# Minibinder design against spider Dscam2

The target was Down syndrome cell adhesion molecule-like protein Dscam2 from Araneoidea, a group of spiders. The sequence used may cover only one domain.

Target sequence: MTNEPSPKLDPECYDDYKDIPTNNQLPRVIQEPSVWEVWEGKTARLPCVAHGHPSPQYYWFRDTGGQLTLVDTVRKYSVVDGTLVIHKVSVADSGKYICFANNSVGEDKVDRLLRIRVPLKVEVVTTKRVVRSGEEVSLNCSMSTAPKSVVWVKDQRRIVPDHRIRRISQTHLKILVFQREDSGIYQCYVYNDWESSQAHVQLDLKEYLLNIRNCLSFDERTFDTVFENDIYNNEH

Starting 74-residue binder: MRRFRRRRRLSRGERAAAPAYVESALRSFVEQRRRGRISRRDGDRFARAILRWYARDYGLTPAERAEGEAIIEE

Backbone model:
Amino acid sequence: MTNEPSPKLDPECYDDYKDIPTNNQLPRVIQEPSVWEVWEGKTARLPCVAHGHPSPQYYWFRDTGGQLTLVDTVRKYSVVDGTLVIHKVSVADSGKYICFANNSVGEDKVDRLLRIRVPLKVEVVTTKRVVRSGEEVSLNCSMSTAPKSVVWVKDQRRIVPDHRIRRISQTHLKILVFQREDSGIYQCYVYNDWESSQAHVQLDLKEYLLNIRNCLSFDERTFDTVFENDIYNNEH
Amino acid sequence: MRRFRRRRRLSRGERAAAPAYVESALRSFVEQRRRGRISRRDGDRFARAILRWYARDYGLTPAERAEGEAIIEE
Repeated sequence: MTNEPSPKLDPECYDDYKDIPTNNQLPRVIQEPSVWEVWEGKTARLPCVAHGHPSPQYYWFRDTGGQLTLVDTVRKYSVVDGTLVIHKVSVADSGKYICFANNSVGEDKVDRLLRIRVPLKVEVVTTKRVVRSGEEVSLNCSMSTAPKSVVWVKDQRRIVPDHRIRRISQTHLKILVFQREDSGIYQCYVYNDWESSQAHVQLDLKEYLLNIRNCLSFDERTFDTVFENDIYNNEH
Repeated sequence: MRRFRRRRRLSRGERAAAPAYVESALRSFVEQRRRGRISRRDGDRFARAILRWYARDYGLTPAERAEGEAIIEE
């Protein structure tokens, strides 16, 4: 906007910018994808910004099983310039949302499908982490959703089941007679159609304690080292 | 302007369900108005815009539209 430096206005030349007919225009929502995927715990932003004059008003509905409910703009919901903002989404927020944009000329409507993605969380659960020679140990790959496939790896090599190392189920690996070579890092890799994840656990042979026949003082340094390593390794 | 927006083809089931679907939306506004979260004027305006949209989009009969208007007036 550029103004003249000398604003001496002649009333005949300035008549309040006469009531110029506005180019009124029914709302038209700007084209955007209809499907939106958002990670659990993040913020979803479902767009409904529309062209139109006068500027449109916006209201959102949630469609649950053919029932429309006006979205309540308190707590986790807000509408910012037509965009529905949903904070800290959960799986319960998944579903169909409908936006109406309305002005004095008319209305427009768009549908948005919100899909909440849950991270594929994986954990290796074991009956014991320090294993005596000859003992049985079970490893279970625990996960947040059912996998399409699970692959067990020891020290970066795929585990091939045999008489001693058995795959009891898709998620359950059992070592029947624990031996020195079974010490190491065990990983489960979990796959579904669009992502993968992994978890690990370290199994150790109980040699140090077997060599101490209750006669020797307890080595607290050994405890601290193992504890610190476990904490550090779990973050990776 | 709406001439460029392709009209949605409805299945027989969708058309049969249309009055109940529209009613659910309208009653949602009435409920928020009853709770005092939306003024009567704003709630009625929104509800009428929704009724206009679906009346055209689903081809609601005059009787079905009148039922919708009656809900708004509640």

The site lay mostly on β-strands, where the target's Y59, F61, L68, L70 and F100 offered aromatic and aliphatic surface alongside the charged D63, D72, E107 and K109. The starting binder laid helix 1 along target residues 66–70 and helix 2 across Y59, F100 and E107.

All structures and statements about binding here come from computation, with no experiment behind them. Each trial was built on, and compared with, the best design so far, called the current lead.

## The two helices over the strands

Trial 1, D42→R, was predicted to improve binding. The aspartate in helix 2 had made no steady contact, whereas arginine hydrogen-bonded to the target's Y59, probably thanks to its longer reach. The binder's S28 also gained a hydrogen bond to the backbone of target L68 and packed against L70. This design became the current lead.

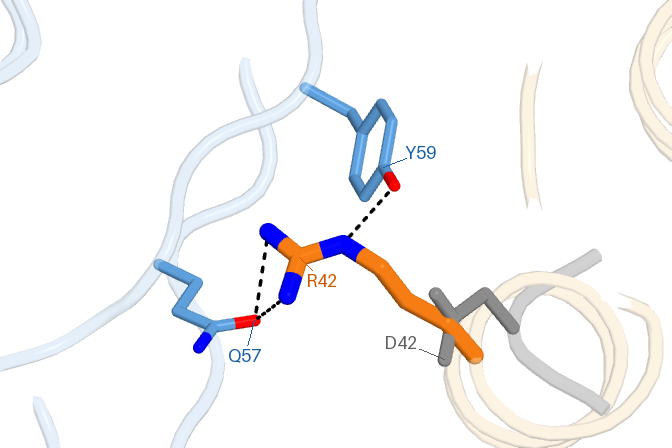
D42→R beside the target's Q57 and Y59, with the old side chain gray, the new one orange and target residues blue. Only one of the repeated predictions is pictured each time, with dashes for its possible hydrogen bonds; the text follows the consensus of the predictions, so the two can differ.

Trial 2 made the replacement S24→N in helix 1, and the design was far less likely to bind, by the model. Serine had rested against the target's Q67 and L68 and hydrogen-bonded to the L68 backbone. Asparagine only grazed Q67, the binder shifted, and its Y21 lost hold of target D63 and L68. The larger amide apparently did not fit so close to the strand. It was not kept.

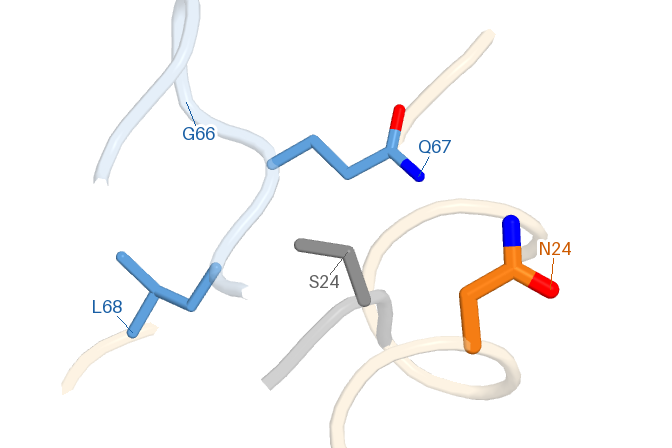
S24→N with the target's G66, Q67 and L68.

In trial 3, F29→W and F46→L together were predicted to impair binding severely. The binder's F29 had covered the target's Y59, F61 and L70, while F46 had lain against Q57, Y59 and N102. The variant could not be placed with confidence and was dropped. Enlarging one central side chain while shrinking another may have spoiled the fit, but this trial could not separate their effects.

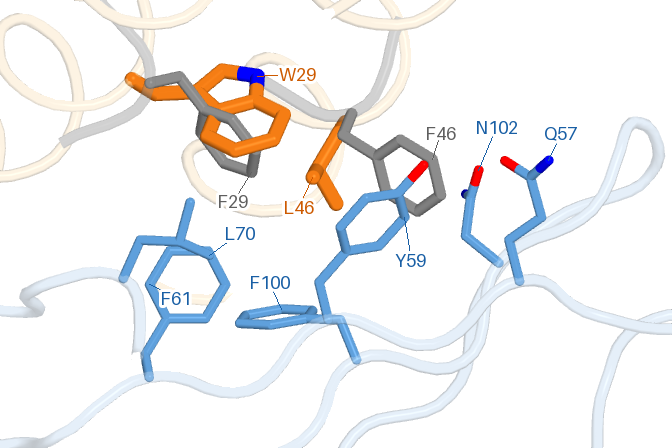
F29→W and F46→L among the target's Q57, Y59, F61, L70, F100 and N102.

Trial 4 paired R2→Y with A49→V and was predicted to diminish binding. Y2 merely brushed the target's L26. Valine packed against target Y59, F100, N102 and E107, where alanine had only skimmed the last two. However, the binder moved, and its S24 lost the bond to the target's L68 backbone. Added bulk under helix 2 may have levered helix 1 out of place, although valine was never tested alone. The current lead stood.

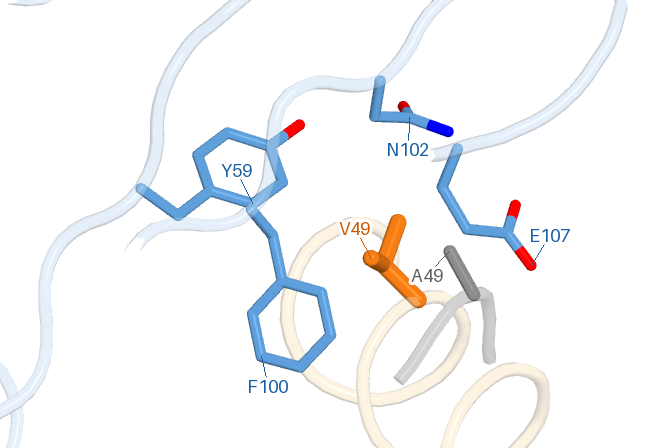
A49→V facing the target's Y59, F100, N102 and E107.

With R42→M and R56→Q, trial 5 was less likely to bind, by the model. Methionine traded the hydrogen bond to target Y59 for packing on Y59 and N102, and neutral glutamine gave up a salt bridge to target E107. Helix 1 slid toward the target's G66, again breaking the backbone bond from binder S24. Either polar loss could have mattered, and both arginines were retained.

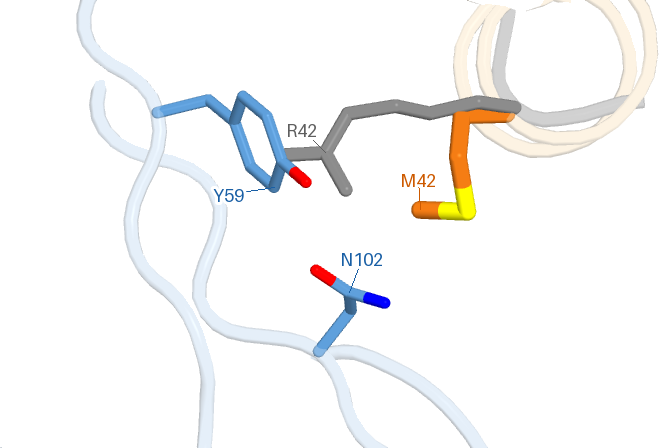
R42→M near the target's Y59 and N102, with the old binder laid onto the new pose.

## The N-terminal loop and the edges of the site

Trial 6, M1→K with F4→L, left predicted binding about the same. The binder's M1 had only grazed the target's L26 and R28, and K1 made no steady contact. Neither did either residue at position 4. Binder F46 picked up target F100 without evident benefit, and the current lead stayed.

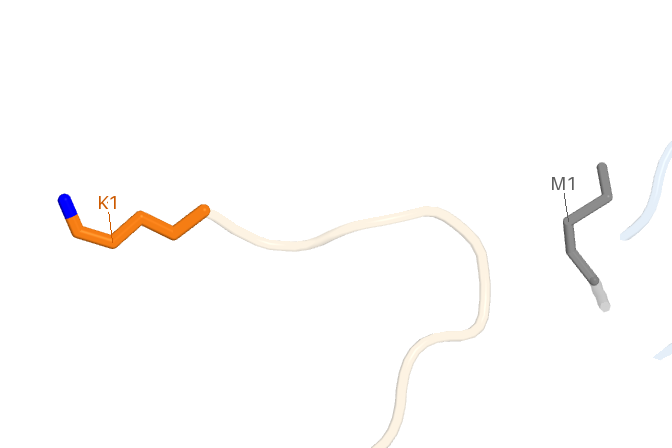
M1→K, with the old binder laid onto the new pose and no target residue close enough to draw.

R2→M and F4→M, in trial 7, also made little difference to predicted binding. Neither position touched the target steadily before or after, which probably explains the indifference to losing a charge and a ring. These replacements were not carried forward.

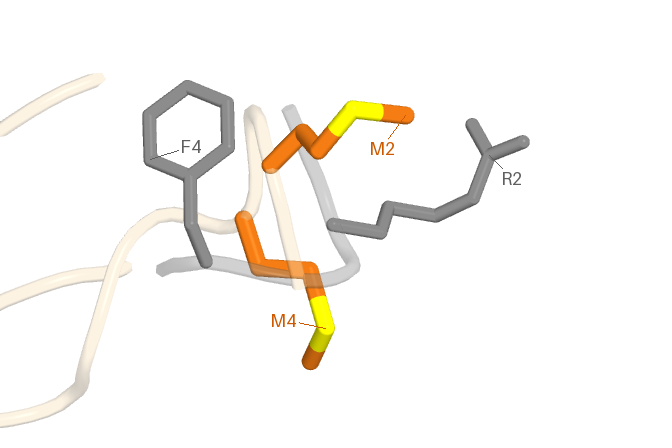
R2→M and F4→M, with the old binder laid onto the new pose and no target residue within drawing range.

Trial 8 combined M1→V with S24→T and was predicted to impair binding. V1 made no steady contact. Threonine still packed against the target's Q67 and L68 but lost the backbone hydrogen bond, and binder I38 came away from target Y59. Since position 1 had already tolerated a change, threonine was the likelier cause, its extra methyl perhaps turning the hydroxyl aside. Both were discarded.

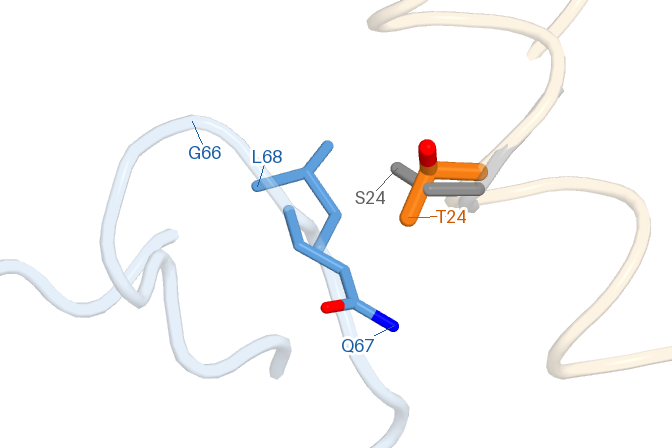
S24→T alongside the target's G66, Q67 and L68.

R45→H and R52→Y, in trial 9, were predicted to diminish binding sharply. Binder position 45 had only a glancing contact with target N102 either way, but tyrosine abolished the salt bridge from R52 to target E107. The binder shifted, pulling its Y21 off the target's D63 and L68. As in trial 5, removing a partner of E107 accompanied a displaced pose, suggesting that these charges helped position the binder. The pair was rejected.

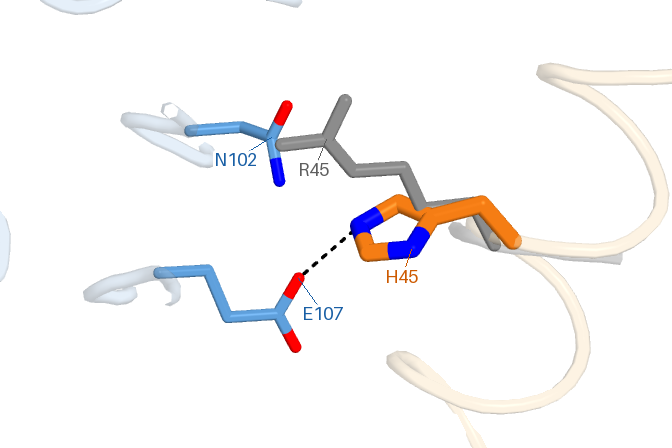
R45→H near the target's N102 and E107, with the old binder laid onto the new pose.

Trial 10 introduced A20→L and R37→M, making the design much less likely to bind, by the model. A20 had made no steady contact, while R37, in the loop between the helices, had formed a salt bridge with the target's D72. No reliable pose emerged. Methionine could not replace that charge pairing, though the bulkier leucine may also have interfered. The current lead was unchanged.

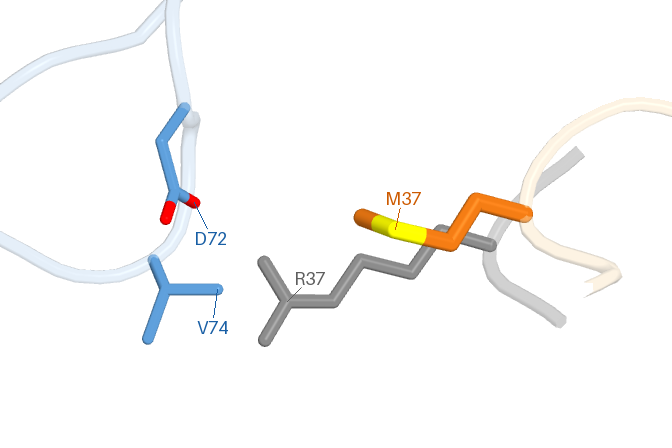
R37→M with the target's D72 and V74.

## The aromatic patch and the neighboring strand

In trial 11, R3→D and Y54→F were predicted to boost binding. The binder's R3 had sat near the target's R28, a like charge, whereas aspartate made no steady contact. Phenylalanine kept tyrosine's packing on target F100 and K109 and added L68. Binder F46 gained target F100, while binder S28 lost its bond to the L68 backbone. Relieved repulsion and a less polar ring were both plausible contributors. The pair entered the current lead.

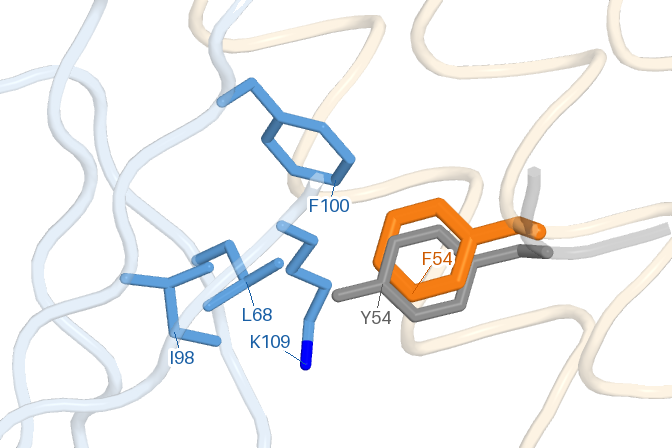
Y54→F among the target's L68, I98, F100 and K109.

Trial 12 tested F46→L alone, and it was predicted to impair binding. Phenylalanine had spanned the target's Q57, Y59, F100 and N102, but leucine reached only Y59 and N102. This broad surface seemed to suit a flat ring, so F46 stayed. The loss was milder than in trial 3, hinting that tryptophan had added to the damage there, although the lead had since changed.

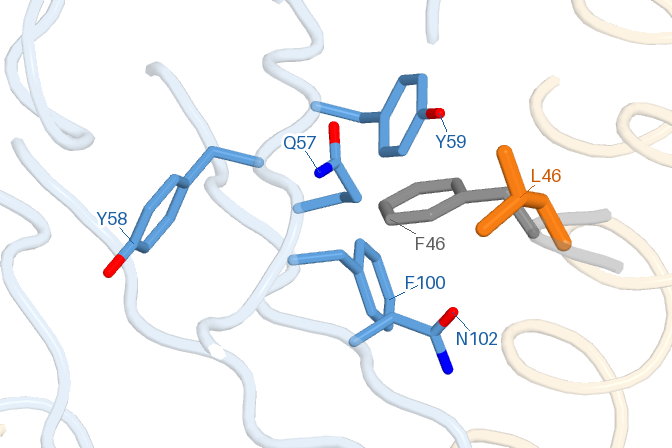
F46→L over the target's Q57, Y58, Y59, F100 and N102.

S24→L, in trial 13, was far less likely to bind, by the model. Serine had touched target Q67 and bonded to the L68 backbone, whereas the leucine variant had no dependable pose and was dropped. Leucine is larger and has no side-chain hydrogen-bond donor. Together with asparagine and threonine, it suggested that this spot required a very compact polar group.

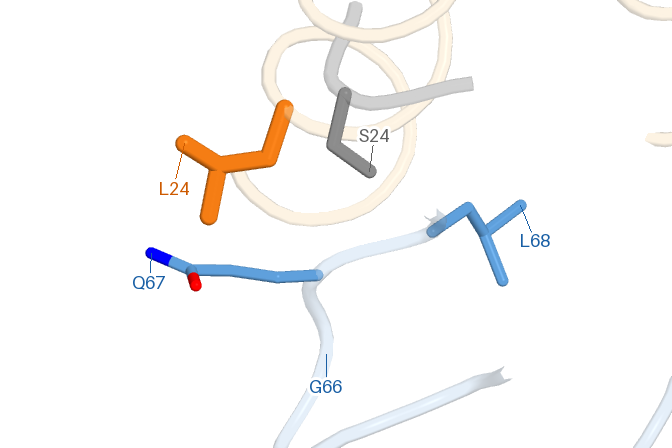
S24→L next to the target's G66, Q67 and L68.

Trial 14, S24→T with A25→R, was predicted to diminish binding greatly. The binder's A25 had nestled against the target's F61 and L68, beside the serine's backbone bond, and the variant could not be positioned confidently. Threonine had appeared in the milder loss of trial 8, so a long, charged arginine on this hydrophobic surface probably made matters worse. Neither was kept.

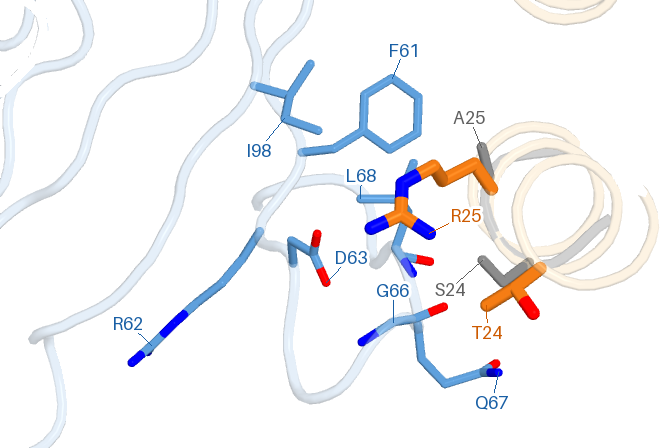
S24→T and A25→R laid onto the earlier design's pose, with the target's F61, R62, D63, G66, Q67, L68 and I98.

For trial 15, F29→R was predicted to impair binding heavily. Phenylalanine had packed against the target's Y59 and L70, and with arginine no trustworthy pose was found. The likely problem was a charge buried among nonpolar groups without an acidic partner. The current lead held.

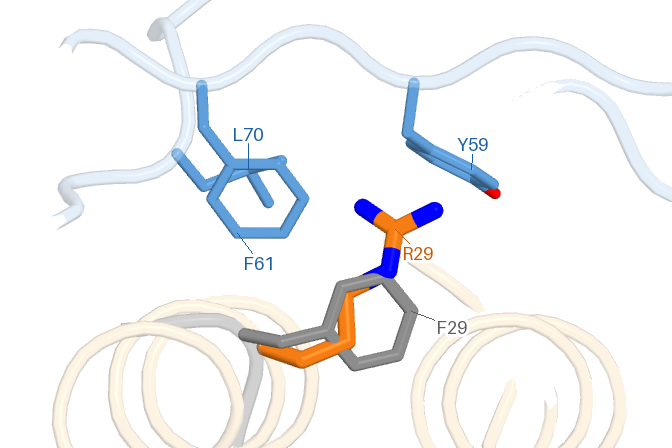
F29→R laid onto the earlier design's pose, with the target's Y59, F61 and L70.

Trial 16 brought F29→I and E74→Q, and the design was more likely to bind, by the model. Isoleucine packed on target F61 instead of Y59 and L70. Binder Q32 gained a hydrogen bond to the target's L70 backbone, binder F46 exchanged target F100 and N102 for F61, and binder F54 left target L68. A smaller hydrophobic residue may have let the helices settle better. Position 74 made no steady contact in either form, but its effect was not isolated. Both replacements joined the current lead.

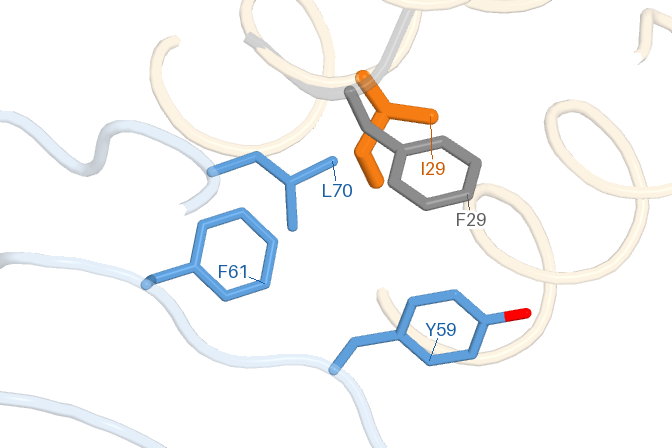
F29→I beside the target's Y59, F61 and L70.

Trial 17, A25→G, left predicted binding essentially unchanged. Glycine retained only faint contact with the target's F61 and L68, but binder F46 and F54 regained target F100 and L68 respectively, perhaps compensating for the missing methyl. Alanine stayed.

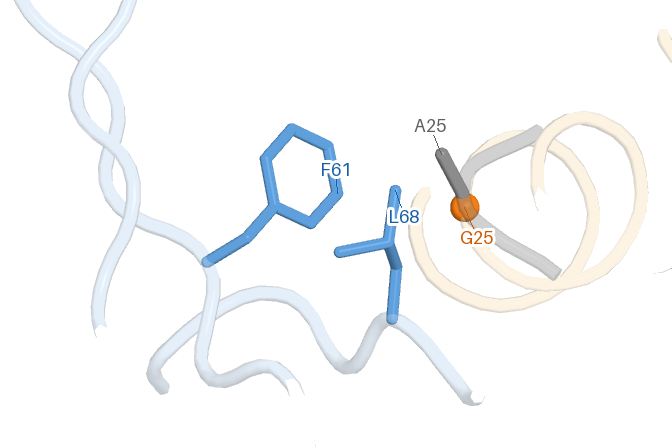
A25→G facing the target's F61 and L68.

R2→S, in trial 18, had no appreciable effect on predicted binding and was not adopted. Neither residue contacted the target steadily. Binder Q32 lost its bond to the target's L70 backbone, so that bond alone seemed unlikely to explain the gain in trial 16.

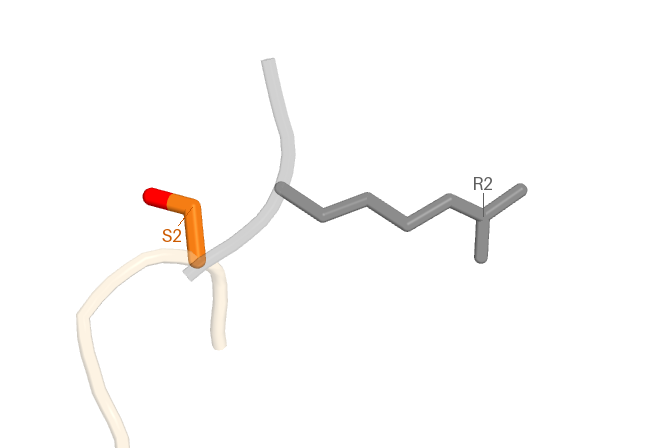
R2→S, with the old binder laid onto the new pose and no target residue near enough to show.

## The resulting interface

The best design came from trial 16 and carried R3→D, F29→I, D42→R, Y54→F and E74→Q. Its modelled interface was confident, and it was predicted to bind far better than the starting design.

Final sequence: MRDFRRRRRLSRGERAAAPAYVESALRSIVEQRRRGRISRRRGDRFARAILRWFARDYGLTPAERAEGEAIIEQ

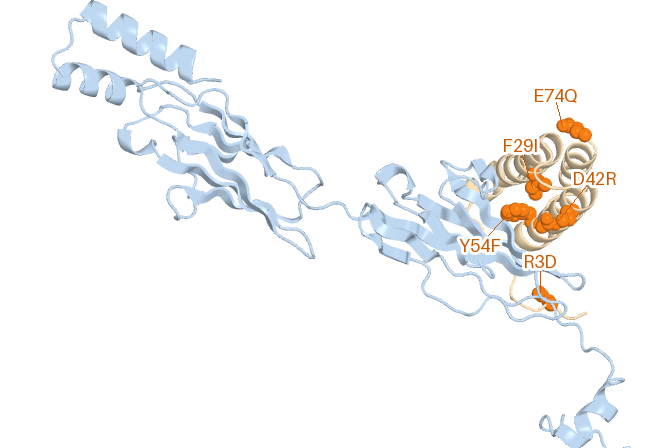
The whole final complex, with the target pale blue, the binder pale orange and side chains that differ from the start as orange spheres.

The predictions favored a hydrophobic center with closely controlled side-chain sizes. On the binder, this meant isoleucine at 29 against target F61, phenylalanine at 46 over Y59 and F61, and I50, W53 and F54 around target F100. Along the target strand from Q67 to L70, they favored serine at 24 bonding to the L68 backbone and a small residue at 25. Binder S28 and Q32 bonded to the L70 backbone, and Y21 to the target's D63.

Around the rim, the favored designs kept arginines: R42 hydrogen-bonding to target Q57 and Y59, R37 pairing with D72, and R52 and R56 with E107. The evidence for those salt bridges came only from paired replacements. The predictions argued against anything larger than serine at 24, arginine at 29 and leucine at 46. Less certainly, they disfavored tryptophan at 29, added bulk at 25 or 49, and loss of the rim charges. Changes confined to binder positions 1, 2 and 4 made little predicted difference.